User: The target is a metalloregulator of the ArsR/SmtB transcription factor family, from a Patescibacteria bacterium.

Its sequence is: MNDVQKLERQLKAMANERRLLIIKELKKKSNMSVSELADALGTSIFPMSQHLRILRAAEIVIYKRRGRHVTYRLLLPQQQPIKQIIAQL

The starting design, an 82-residue minibinder, is: SKKTRKELRKLFKKQFSDFLMAEYLDDEEAFEKAFKDEKKLQEVFEELQEEFLEEVENVDDDEEIDELIEEKFELFKEKIKQ

What does the site look like?

Advisor: The target offers a hydrophobic patch at I45 and F46, on a helix that continues through S49, Q50 and R53. Nearby lie its V34 and D39, and a strand-and-loop region running from Y63 to V70. All structures and binding outcomes here come from a model's predictions, and none is an experimental measurement.

User: What does F35N do in the binder's second helix?

Advisor: F35 rests against target F46, S49 and Q50, with a backbone hydrogen bond to Q50. The variant ranks worse than the reference, meaning the best design so far, here the starting one. Asparagine only grazes F46 and S49, so it probably lacks the surface to replace the ring.

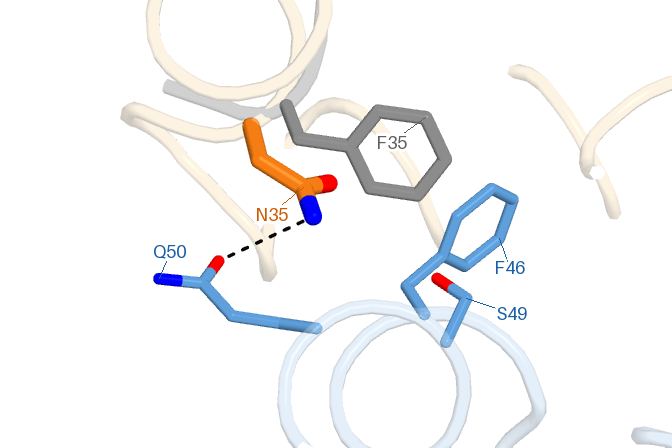
Binder mutation F35N, with the old side chain gray, the new one orange, and target F46, S49 and Q50 blue. Each close-up shows one of several predicted models, with close polar atoms joined by dashes; the text follows the consensus of the predictions, so the two can differ.

User: And D18Y, in the first helix?

Advisor: D18 touches target H69 and hydrogen bonds to it. Predicted affinity is about the same, and the reference keeps aspartate. Tyrosine lies against target S33, R68 and H69, and this broader contact may offset the lost hydrogen bond.

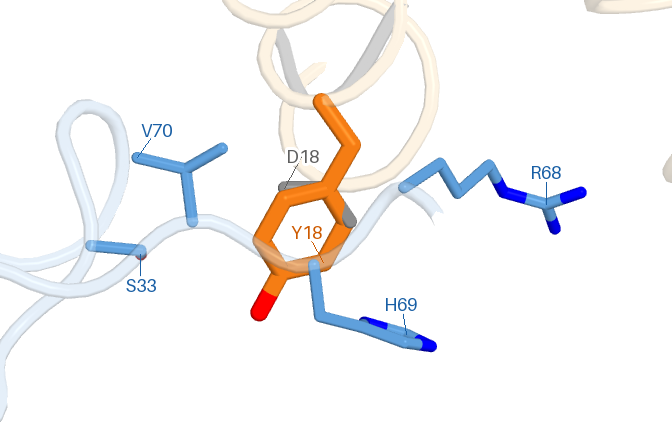
D18Y beside target S33, R68, H69 and V70.

User: What about F76R, in the fourth helix?

Advisor: F76 is one of several binder residues around target F46. The calculation disfavors the mutation. Arginine finds no lasting contact with the target, which suggests that a flexible, charged side chain is a poor substitute in this hydrophobic cluster.

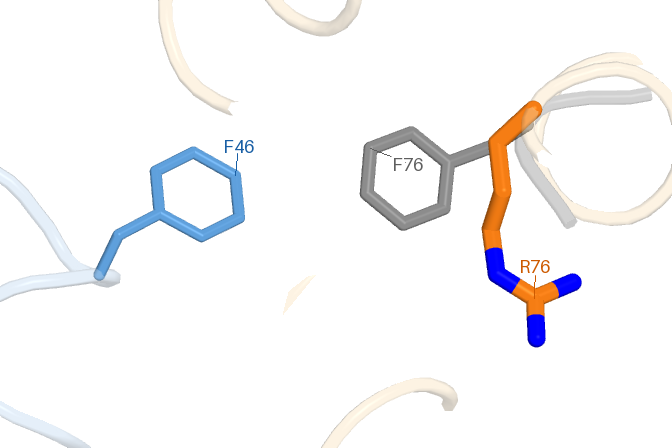
F76R with target F46.

User: How does K13G fare?

Advisor: K13, in the first helix, forms a salt bridge with target D39 and leans on I45. The variant scores below the reference. Glycine merely brushes target S35. Lysine seems to do two jobs, pairing its charged tip with the acid while its carbon chain covers the isoleucine, and glycine can do neither.

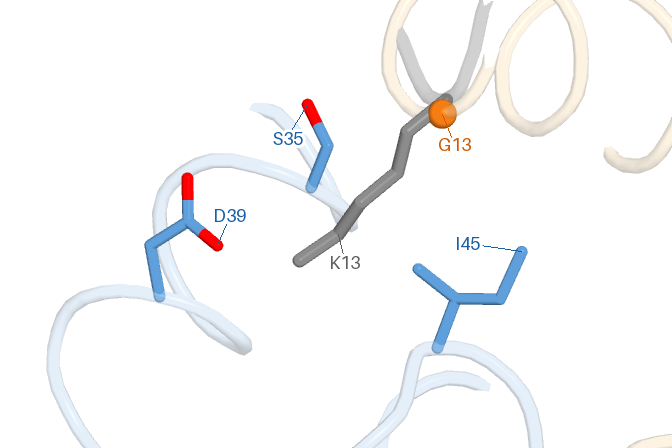
K13G near target S35, D39 and I45.

User: Back at binder position 35, what does F35V do?

Advisor: It removes the ring that meets target F46, S49 and Q50. Predicted affinity is lower. Valine makes no stable target contact, and binder E38 also loses touch with F46. Being hydrophobic is apparently not enough when the side chain is too short to reach.

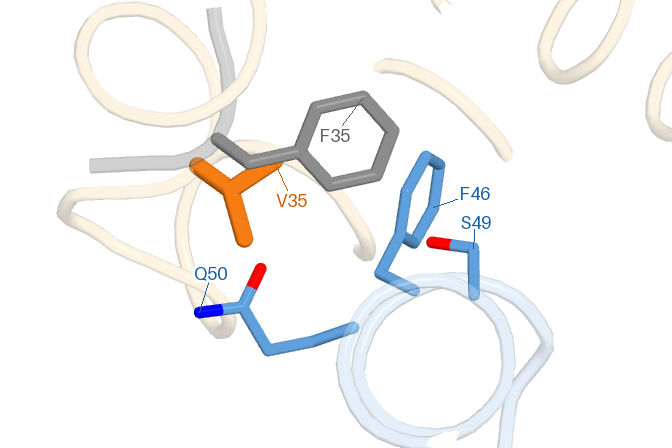
F35V with target F46, S49 and Q50.

User: Suppose L20I, E32D and L41Y come together?

Advisor: L20 in the first helix and L41 in the third both contact target F46, while E32 in the second forms a salt bridge with target R53. This variant ranks far worse, and the model cannot place it reliably. Reshaping the cluster around F46 while shortening an acidic side chain may be too disruptive, but no single mutation can be blamed.

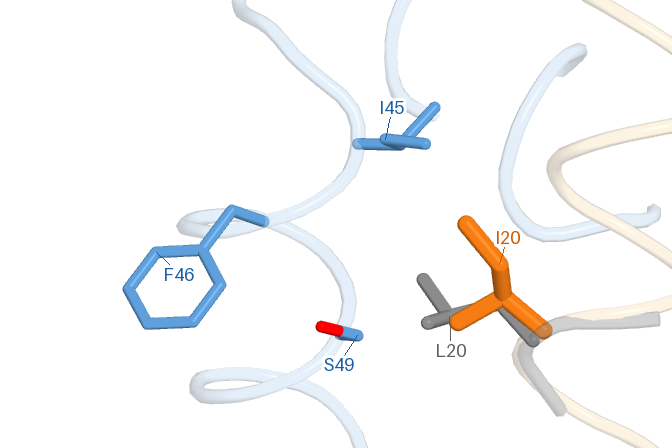
L20I beside target I45, F46 and S49.

User: What happens with S17Q?

Advisor: S17, in the first helix, sits against target I45. Predicted affinity is far lower, with no dependable binding arrangement. The helix probably passes too close to the target here to leave room for glutamine.

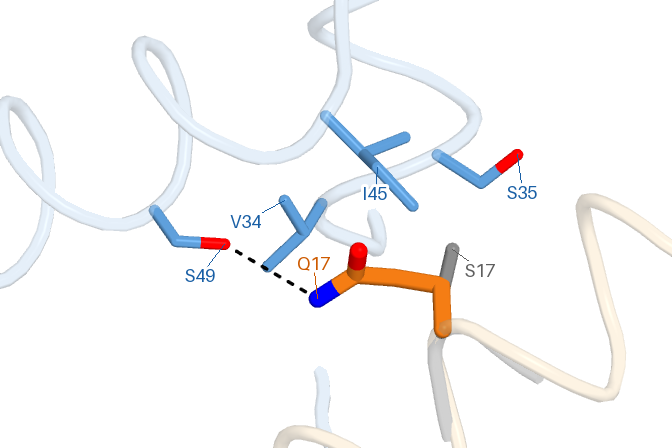
S17Q among target V34, S35, I45 and S49.

User: And E38D, in the third helix?

Advisor: E38 lies against target F46 and P47. The variant scores far below the reference, and its position on the target is uncertain. Aspartate keeps the charge but is shorter and less suited to helices. That may contribute, though the contacts do not explain so large an effect.

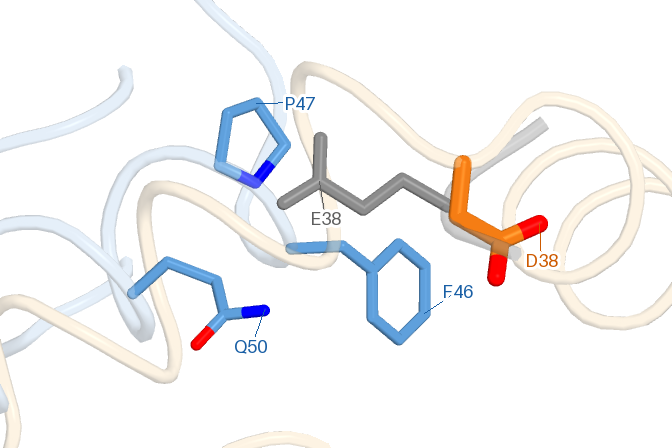
E38D, overlaid on the reference's pose, with target F46, P47 and Q50.

User: What does F31D do in the second helix?

Advisor: F31 spans target S49, Q50 and R53. The mutation is disfavored by the calculation. Aspartate contacts only R53, forming a salt bridge, while the bridges from binder E28 to R53 and from binder D26 to target R65 disappear. Binder M21 picks up target S49 and Y72, but these gains apparently fail to repay the losses.

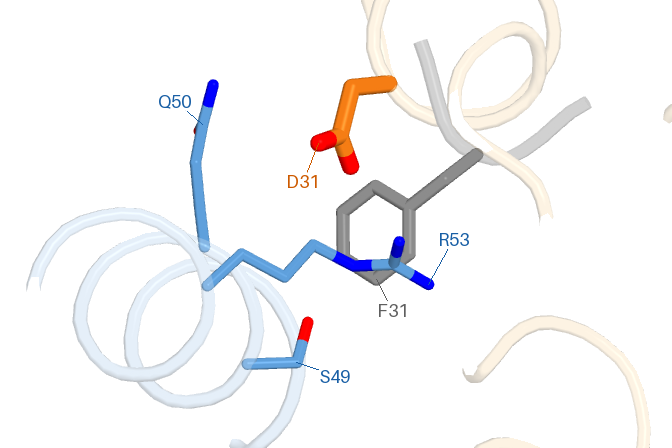
F31D facing target S49, Q50 and R53.

User: What about F31L at the same position?

Advisor: Leucine replaces the same ring across target S49, Q50 and R53. It also ranks worse. Only the R53 contact survives, so both substitutions suggest that the breadth of the ring matters for covering this stretch of target helix.

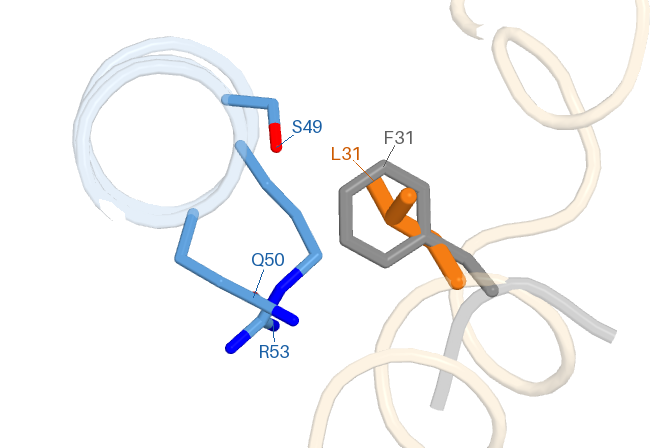
F31L with target S49, Q50 and R53.

User: How does L20A compare?

Advisor: L20 touches target F46. With alanine, predicted affinity is lower. The position no longer holds a target contact, and binder E38 slips away from F46 too. A methyl group likely leaves a gap in the hydrophobic cluster.

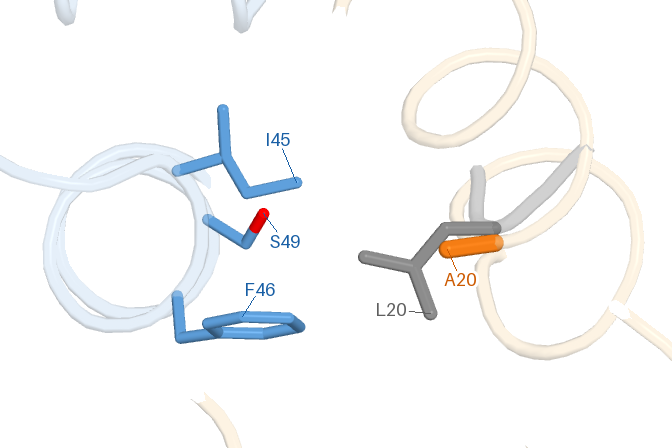
L20A near target I45, F46 and S49.

User: And F35Y?

Advisor: The reference still has F35 against target F46, S49 and Q50. The variant scores about level with it and is not carried forward. Tyrosine keeps F46 and S49, loses Q50 and hydrogen bonds to S49. Alongside asparagine and valine, this suggests that the aromatic ring is the useful feature.

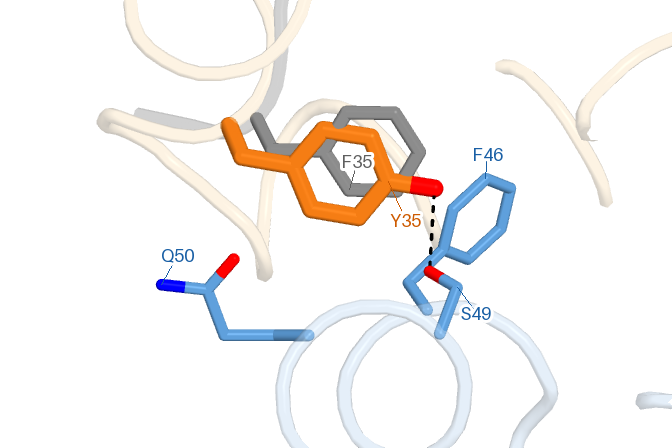
F35Y beside target F46, S49 and Q50.

User: What does A22L do in the first helix?

Advisor: A22 touches target R68 and makes a backbone hydrogen bond with R65. The variant ranks better and becomes the reference. Leucine lies against target R65, R68 and V70, plausibly filling space between the valine and the arginines' carbon chains. Binder D18 gains a hydrogen bond to the V70 backbone and binder D26 a salt bridge with target R56, although binder F19 loses R68.

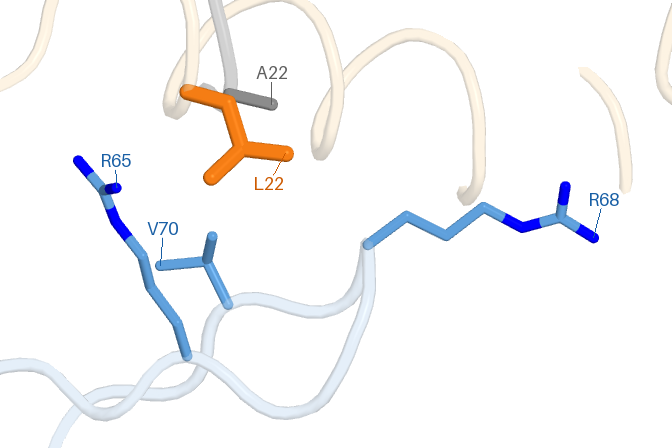
A22L among target R65, R68 and V70.

User: How about F45Y, in the third helix?

Advisor: Binder F45 covers target I45 and F46. Predicted affinity is essentially unchanged, so phenylalanine stays. Tyrosine meets the same residues, suggesting that the ring does the work and the hydroxyl adds little.

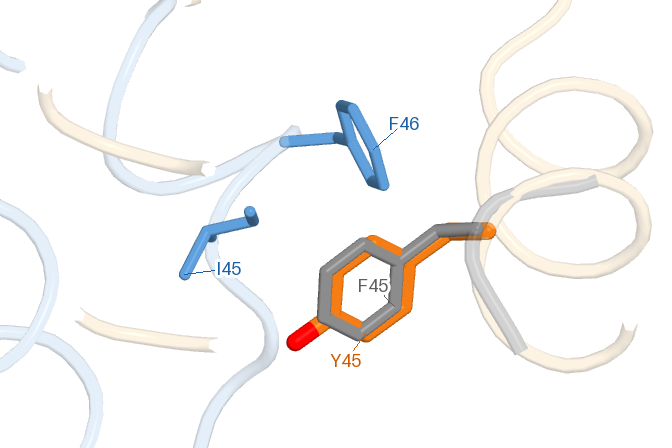
F45Y with target I45 and F46.

User: What happens with S17G?

Advisor: This removes the serine side chain next to target I45. The calculation favors the variant, which becomes the reference and retains A22L. Glycine only skims target V34 and I45, while binder M21 gains contact with target Y72. As the glutamine result also suggests, space seems tight here, and losing the side chain may let the helix settle more comfortably.

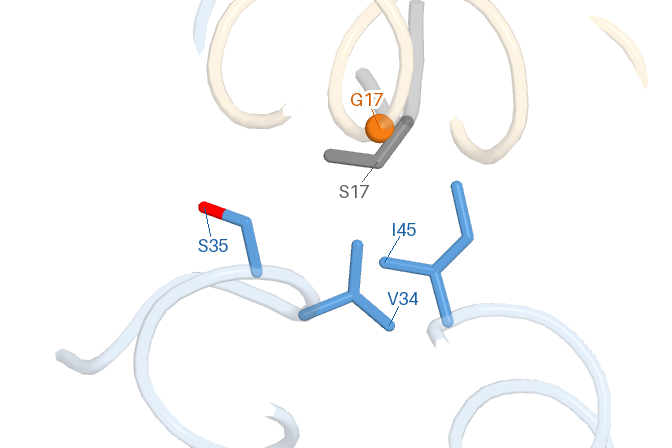
S17G near target V34, S35 and I45.

User: And the combination of L20E, F45Q and F76Y?

Advisor: In the current reference, L20 and F45 both contact target I45 and F46, and F76 touches F46. Predicted affinity is far lower, and no trustworthy complex emerges. All three mutations add polarity around a hydrophobic patch, a likely cause, though their individual effects cannot be separated.

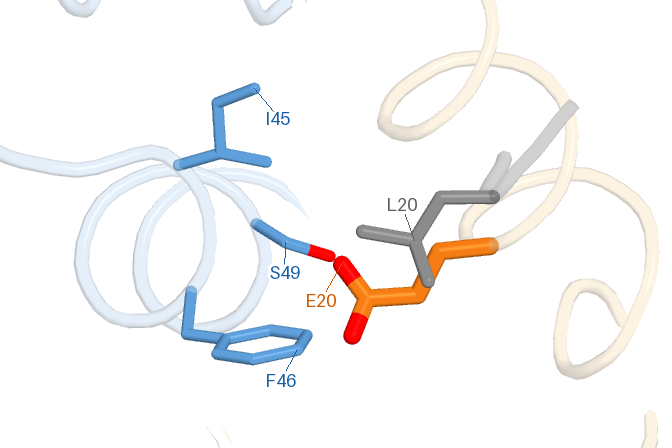
L20E beside target I45, F46 and S49.

User: What about L20F, L25M and D62E together?

Advisor: L20 contacts target I45 and F46, and L25, also in the first helix, touches target Y63. D62, in the fourth, has no persistent target contact. The variant scores above the reference and replaces it, with all three mutations carried forward.

F20 now meets target F46 and S49, M25 reaches target R53, R56, Y63 and Y72, and E62 stays off the interface. Some contacts lapse, including binder M21 with target V70. The larger ring and flexible methionine plausibly improve the fit, but neither can be credited alone.

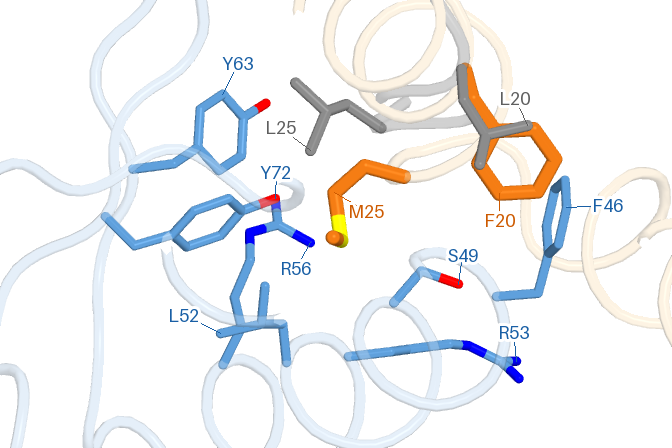
L25M and L20F with target F46, S49, L52, R53, R56, Y63 and Y72.

User: How does F20I fare from there?

Advisor: F20 rests on target F46 and S49. Isoleucine ranks worse, so phenylalanine stays. The new side chain touches target I45 and F46 but not S49, and binder M25 loses its packing against target R56 and Y72, though it gains a backbone hydrogen bond to R56. A side chain branched near the backbone may fill this space less well than a flat ring.

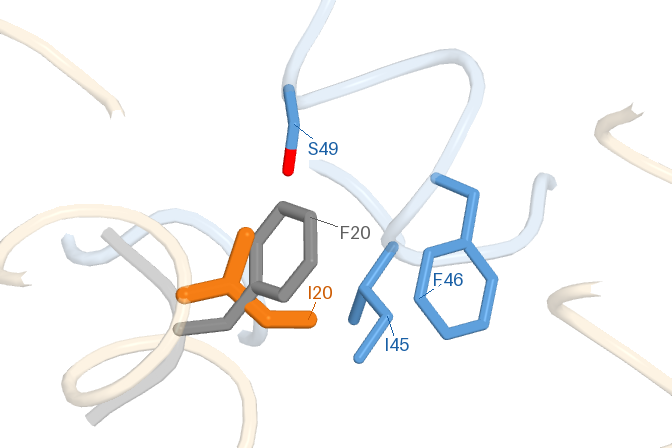
F20I near target I45, F46 and S49.

User: Which design is best overall?

Advisor: The one carrying S17G, L20F, A22L, L25M and D62E. It ranks far better than the start, and its interface is predicted with confidence.

Its sequence is: SKKTRKELRKLFKKQFGDFFMLEYMDDEEAFEKAFKDEKKLQEVFEELQEEFLEEVENVDDEEEIDELIEEKFELFKEKIKQ

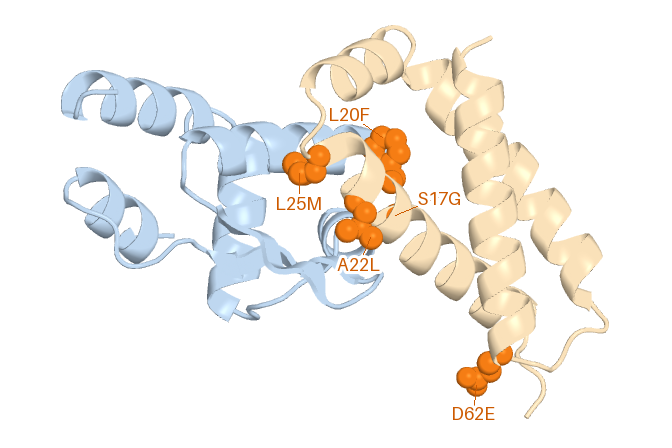
The whole final complex, with the target pale blue, the binder pale orange and side chains that differ from the start as orange spheres.

User: What does this target want from a binder?

Advisor: The predictions favor a hydrophobic enclosure for target I45 and F46, built around binder F20, F35, L41, F45 and F76, with F31 extending the cover toward target R53. Aromatic rings suit binder positions 20, 31 and 35, and tyrosine is tolerated at 35 and 45.

Along the binder's first helix, they favor glycine at 17 and leucine at 22, facing target R65, R68 and V70. Binder M21 and M25 reach target Y72, though the evidence for M25 comes only from a combination. Charged residues complete the modelled interface: binder K13 pairs with target D39, binder D26 with target R56, and binder E28 and E32 with target R53.

The calculation disfavors stripping the side chain from binder position 13, putting glutamine at 17, shrinking 20, 31 or 35, and shortening E38 to aspartate. It also argues against replacing the hydrophobic residues around target F46 with charged or strongly polar ones.